# Shaping a minibinder against a fungal cyclin domain

The surface this binder covered belongs to a cyclin N-terminal domain-containing protein from Agaricomycetes. It consists mostly of helices, with exposed hydrophobic side chains, some acidic ones, and loops alongside.

Target sequence: MSTSLYPLASLSQIEKTPSREDGIPEELELDLRAFGCKLIHEAGVLLRQKQVAVATAQILFQRFWYVTSMKQFGIGDIGMGALFLASKLEECQIRMRDLINVYDLLLQRTAHKLKHPSGTSSSGLPCPEFKYVPMSYFGNTFYDLKDALVVAEMQILKRLGFNVHVVLPYGTLVNYLRVLGLTEREDVSNKAWGYLNDARVPLLPETQGYRSR

The starting design, a 75-residue minibinder: GPDPNLSPEERELIEGFFDFLDDHLKNSPKGSRGSIEFAMFAFLQQAKRLSPEAYRVAARRVQRFRRRLERRRRR

The binder's first helix lay near the target's Ile24, Pro25 and Leu28 and reached the loop from Met70 to Gly74. Its second helix crossed the target's Phe35, Leu107 and Leu114. All structures and binding outcomes here were estimated by computation, and none was measured. At each step, a script made substitutions in the working design, the best one so far.

## The first and second helices

The first step was L13I/M40F/R49Q. The binder's Leu13 had rested on the target's Pro25 and Met40 on Leu114, while Arg49 formed a salt bridge with Asp31. What the trio did, basically, was cut predicted binding sharply. No reliable placement of the binder emerged, so there were no new contacts to read and no way to single out a cause.

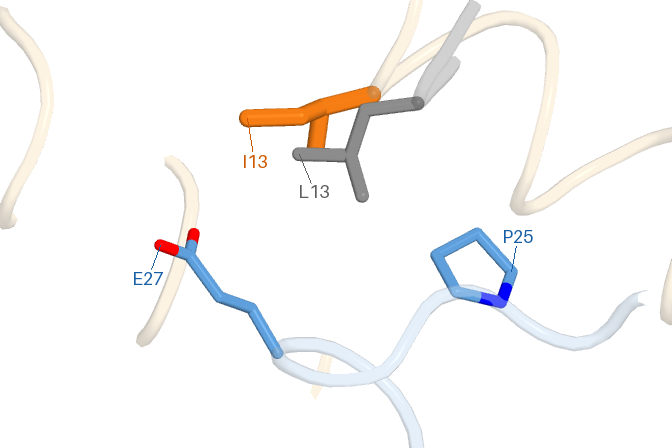
L13I beside the target's Pro25 and Glu27, with the old side chain gray, the new one orange and target residues blue. The close-ups each come from a single predicted structure, whose polar contacts are dashed; the description keeps to bonds found in a majority of the models.

Next came F20V/F41A/R66K. The binder's Phe20 had sat among the target's Ile24, Leu32, Met70 and Lys71, Phe41 against Phe35, Thr110, Lys113 and Leu114, and Arg66 against Lys115. Under these substitutions, the modelled interface became far weaker. Again the binder's position was uncertain. Shrinking both aromatic residues probably removed much of the buried hydrophobic surface.

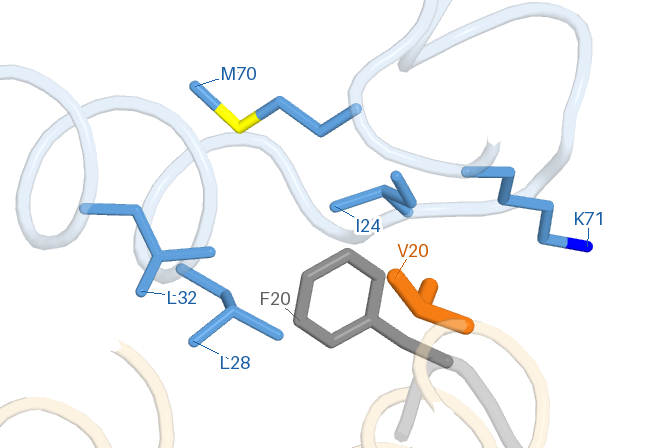
F20V with the target's Ile24, Leu28, Leu32, Met70 and Lys71.

S35N changed a binder serine that touched the target's Gly74 and hydrogen-bonded to the backbone of Gly76. The predicted interface was better than the working design's, and S35N was kept. Asparagine preserved those contacts and added hydrogen bonds to the backbone and side chain of the target's Asp77. Its amide can both donate and accept hydrogen bonds, which plausibly helped in this version of the binder.

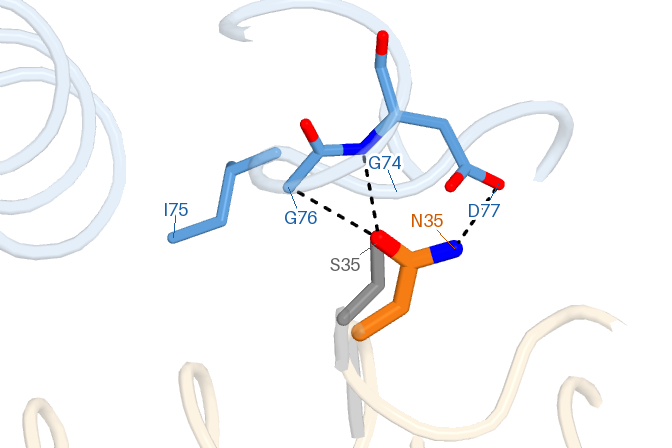
S35N with the target's Gly74, Ile75, Gly76 and Asp77.

F20E/M40A/Q46K replaced the binder's Phe20, Met40 and Gln46, which had contacted the target's Ile24–Met70 patch, Leu114, and Glu27 and Asp31, respectively. This binder was predicted to underperform the working design by a wide margin. Lys46 formed salt bridges with both acids, but Glu20 left the patch, Ala40 only grazed Leu114, and the binder shifted. The lost hydrophobic packing likely outweighed the new charge pairs.

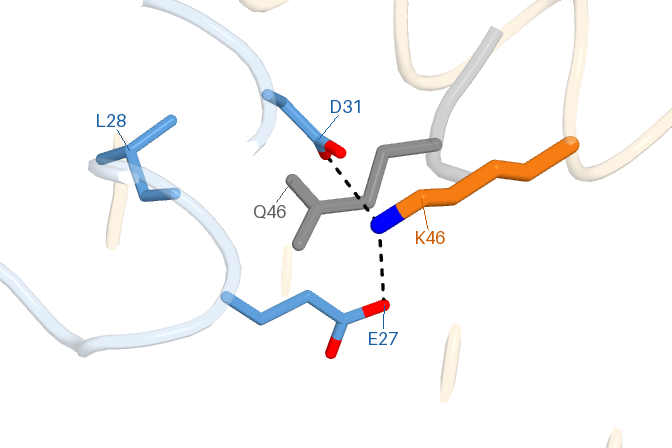
Q46K with the target's Glu27, Leu28 and Asp31.

In H24Q/A39Q, both old binder residues were loosely engaged: His24 brushed the target's Met70 loop, and Ala39 its Leu32. The change seemed to help predicted binding, and both substitutions were carried forward. Gln24 hydrogen-bonded to the backbone of the target's Met70 and Phe73 and leaned on Lys71. Gln39 lay against Leu32 and Ile75, bonding to the latter's backbone. Glutamine's length probably brought its amide within reach of exposed main-chain groups.

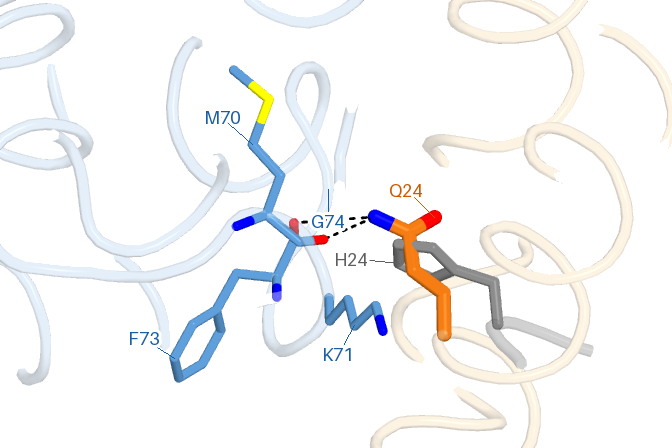
H24Q with the target's Met70, Lys71, Phe73 and Gly74.

## The aromatic contacts and their neighbors

F41Y added a hydroxyl to the binder ring lying on the target's Phe35, Thr110, Lys113 and Leu114. What it did, basically, was leave predicted binding as it was, and it was not kept. Tyrosine touched the same residues, suggesting that the ring did the work and the hydroxyl was simply tolerated.

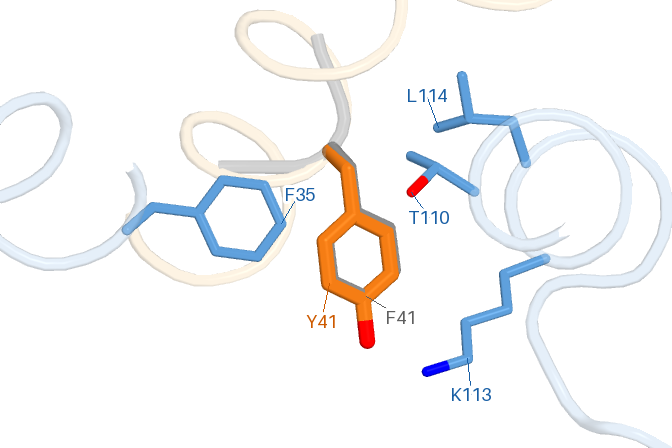
F41Y with the target's Phe35, Thr110, Lys113 and Leu114.

F20Y made the same swap at the binder ring facing the target's Ile24, Leu32, Met70 and Lys71. Under F20Y, the modelled interface became weaker. Tyrosine kept all those neighbors, so its own contacts did not explain the drop. The binder's Asn35, however, lost its packing on Gly74 and Asp77 and its bond to Gly76, so the extra bulk may have nudged the fit nearby.

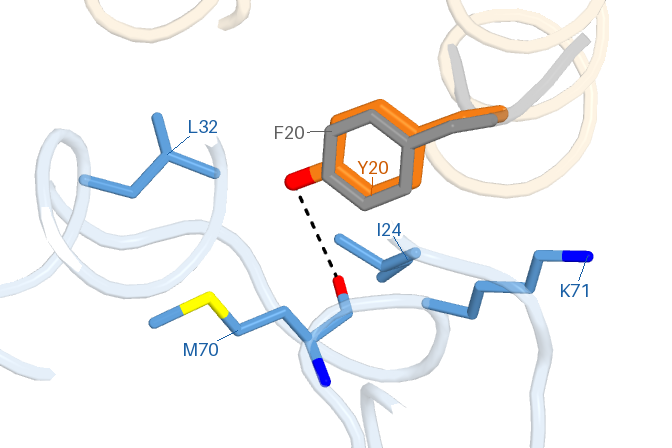
F20Y with the target's Ile24, Leu32, Met70 and Lys71.

Then came K30R/N35Q/F38A. The binder's Lys30 had skimmed the target's Asp144, and Asn35 had bonded to Gly76 and Asp77. Phe38 had filled a pocket lined by Phe35, Leu39, Ile75, Gly76, Tyr103, Leu106, Leu107 and Thr110. The predicted interface was far worse than the working design's. Ala38 reached only Phe35 and Thr110, Gln35 lacked the bonds to Asp77, and Arg30 stayed peripheral. The emptied pocket was the likeliest cause, though it was not tested alone.

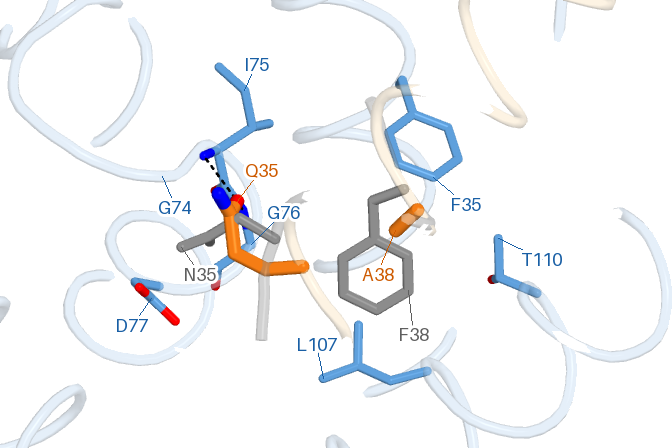
F38A and N35Q with the target's Phe35, Gly74 through Asp77, Leu107 and Thr110.

S28A/F41V/R49L altered the binder's Ser28, which was just touching the target's Gln72, the Phe41 ring over Phe35 and Leu114, and Arg49, then paired with Glu27 and Asp31. In the prediction, this binder fell far short of the working design. It moved on the surface, Val41 met only Leu107 and Thr110, and neither Ala28 nor Leu49 held a lasting contact. Losing a broad ring and the salt bridges together probably loosened the second helix.

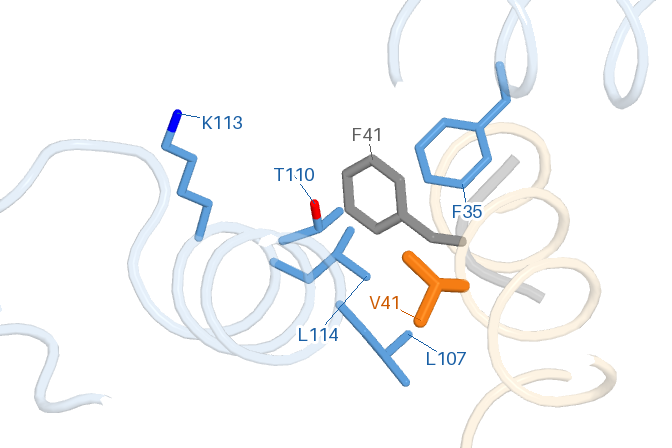
F41V with the target's Phe35, Leu107, Thr110, Lys113 and Leu114.

## The Met70 loop and the Leu114 edge

Q24H restored the binder's original histidine in place of the glutamine bonded to the backbone of the target's Met70 and Phe73. The change seemed to hurt predicted binding. Histidine rested on Phe73 but made neither hydrogen bond. Because Gln39 stayed in place, this step showed that Gln24 contributed in its own right, most likely through those bonds.

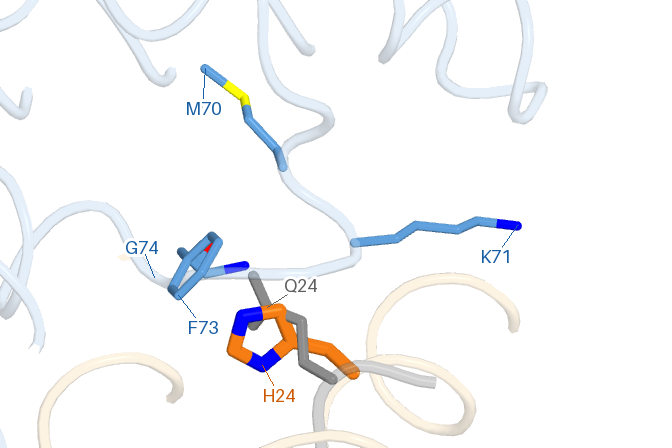
Q24H with the target's Met70, Lys71, Phe73 and Gly74.

E37I/Q63M replaced the binder's Glu37, which lay against the target's Leu107 and Leu114, and Gln63, a third-helix residue bonded to the backbone of Leu114. The pair left predicted binding basically unchanged and was set aside. Ile37 extended its packing to Thr110 and Ala111, while Met63 lost touch with the target. A gain and a loss may have cancelled, or both may have mattered little.

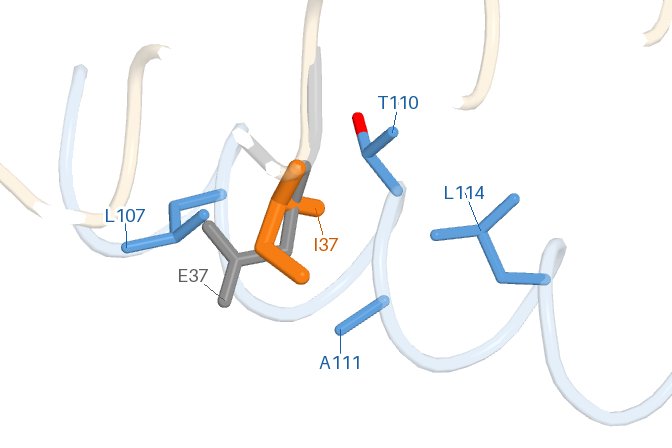
E37I with the target's Leu107, Thr110, Ala111 and Leu114.

D23E lengthened the binder acid that paired with the target's Lys71. Under D23E, the modelled interface became neither stronger nor weaker, so Asp23 stayed. Glutamate kept the salt bridge and added some packing against the lysine, whose flexible side chain could presumably meet either acid.

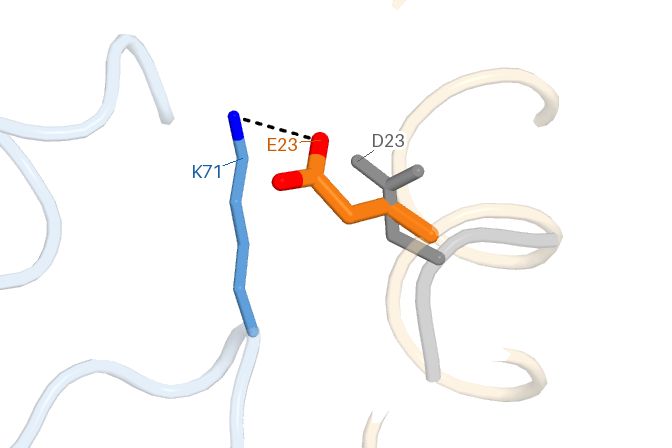
D23E with the target's Lys71.

## The Phe35 pocket and the Asp77 region

F38V/A42F/Q46Y rearranged the bulk along the second helix. The binder's Phe38 had occupied the pocket, Ala42 had touched the target's Phe35, and Gln46 had lain on Glu27 and Asp31. The predicted interface was much poorer than the working design's. Val38 retained only Phe35, Phe42 spread over Asp31, Leu32 and Phe35, and Tyr46 met Pro25 and Glu27 as the binder shifted. Rings added farther along the helix apparently could not replace the one in the pocket.

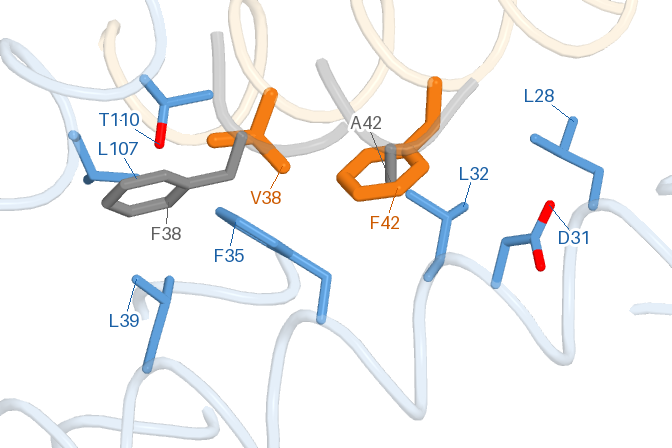
F38V and A42F with the target's Leu28, Asp31, Leu32, Phe35, Leu39, Leu107 and Thr110.

F20M/G31L/N35S changed the binder's Phe20 on the target's Ile24–Met70 patch, Gly31 at the fringe of Asp77, and Asn35, which bonded to Gly76 and Asp77. This binder was predicted to outbind its predecessor and became the working design. Met20 kept the ring's partners, Leu31 lightly touched Gly74 and Asp77, and Ser35 bonded to the backbone of Ile75, Gly76 and Asp77. Flexible methionine may have let the surrounding residues settle, but no substitution could take sole credit.

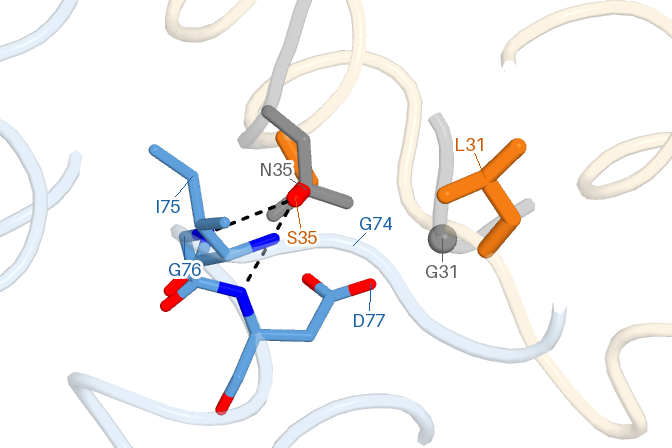
N35S and G31L with the target's Gly74, Ile75, Gly76 and Asp77.

## The outer contacts

In E9D/E12I/L13I, the binder's Glu9 had no regular partner, Glu12 touched the target's Pro25, and Leu13 touched Leu28. The change seemed to do nothing to predicted binding and was not adopted. Asp9 remained free, Ile12 stayed on Pro25, and Ile13 met Glu27 instead. This end of the helix looked tolerant, which also made L13I a less likely culprit in the first step.

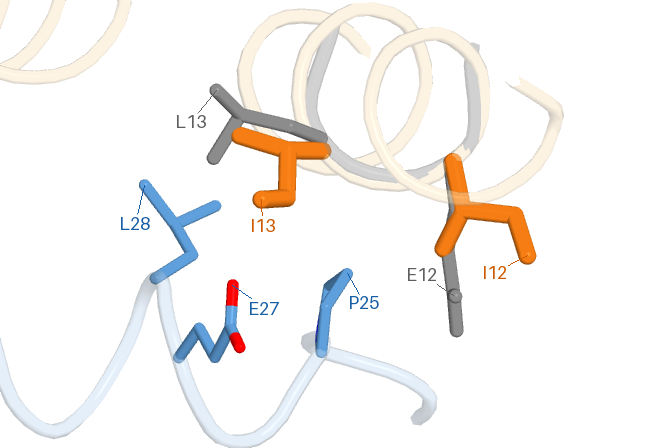
L13I and E12I with the target's Pro25, Glu27 and Leu28.

K30I/G34L replaced the binder's Lys30, which by then lay along the target's Asp147, Ala148 and Val151 and formed a salt bridge with Asp144, and Gly34, which only brushed Leu107 and Asp144. Predicted binding stayed basically where it was, as did the working design. Ile30 kept Ala148 and Val151 without the salt bridge, while Leu34 reached Tyr103, Leu107 and Leu145. New hydrophobic packing may have offset the lost charge pair.

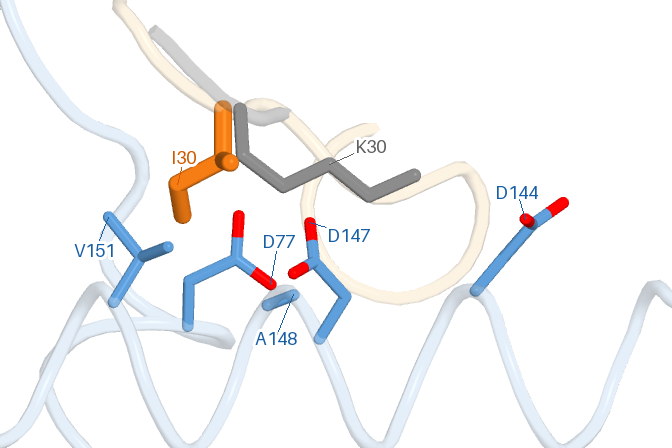
K30I with the target's Asp77, Asp144, Asp147, Ala148 and Val151.

## The second helix, from Asp31 to Asp77 on the target

Q39R/A42R/Q46F changed the binder's Gln39 on the target's Leu32 and Ile75, Ala42 on Phe35, and Gln46 on Glu27 and Asp31. Under these substitutions, the modelled interface became far weaker. Arg39 bonded to the backbone of Met70 and Phe73, Arg42 paired with Asp31, and Phe46 touched Glu27. Yet the binder shifted, and its Met20 lost Leu32 and Met70. The larger side chains probably crowded a closely fitting face.

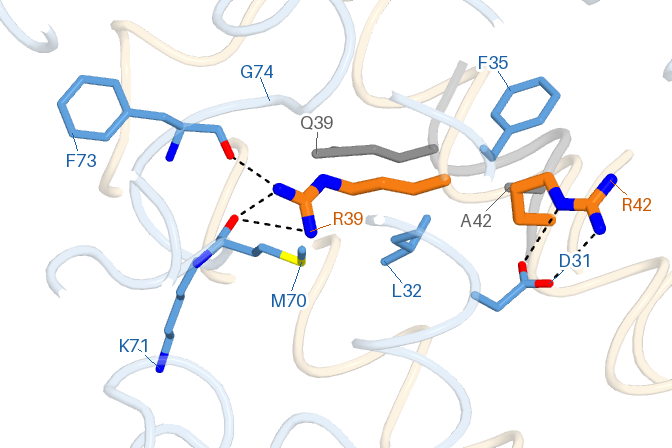
Q39R and A42R with the target's Asp31, Leu32, Phe35, Met70, Lys71, Phe73 and Gly74.

S35G removed the binder side chain that sat beside the target's Ile75, Gly76 and Asp77, where the serine had bonded to the backbone. The predicted interface was about equal to the working design's, and Ser35 stayed. Glycine only grazed Asp77, while the binder's Ser32 picked up Asp144 and Gln39 picked up Gly74. The bonds at position 35 therefore appeared dispensable in this setting, perhaps because neighbors compensated.

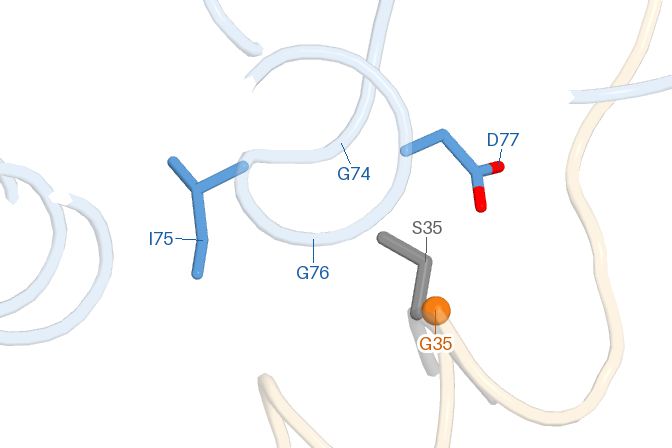
S35G with the target's Gly74, Ile75, Gly76 and Asp77.

## What this surface asks of a binder

The best design overall came from the F20M/G31L/N35S step. It differed from the start by F20M/H24Q/G31L/A39Q, with position 35 back at serine. Its predicted binding was far better than the starting design's, and its interface was modelled with confidence.

Final sequence: GPDPNLSPEERELIEGFFDMLDDQLKNSPKLSRGSIEFQMFAFLQQAKRLSPEAYRVAARRVQRFRRRLERRRRR

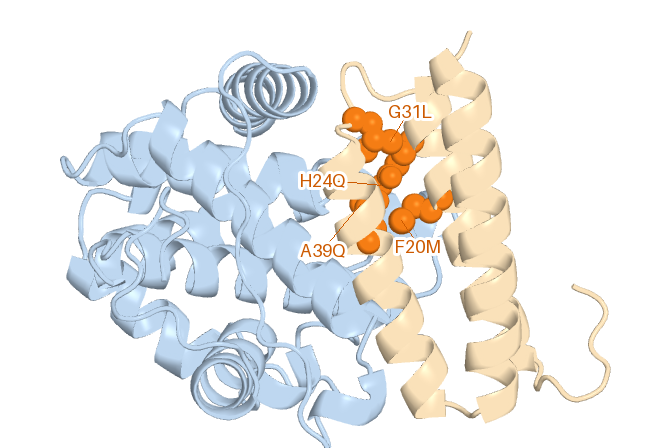
The final complex, with the target pale blue, the binder pale orange and side chains that differ from the start as orange spheres.

The predictions favored a hydrophobic core on the binder: phenylalanine at 38 in the pocket between the target's Phe35 and Leu107, phenylalanine or tyrosine at 41, and methionine or phenylalanine at 20. Around that core, they favored Gln24 bonded to the backbone of the target's Met70 loop. The best design also had Gln39 bonded to Ile75, a small Ala42, and Asp23 and Arg49 paired with the target's Lys71 and Asp31, although their individual worth was not isolated. Glutamate served equally well at 23, position 35 accepted serine or glycine, and the start of the first helix tolerated change.

The predictions argued against tyrosine at binder position 20 and histidine at 24. Combinations that shrank the core residues, put a charge at 20, removed Arg49 or enlarged position 42 all fared much worse. New salt bridges did not rescue the models in which the core packing had been disturbed.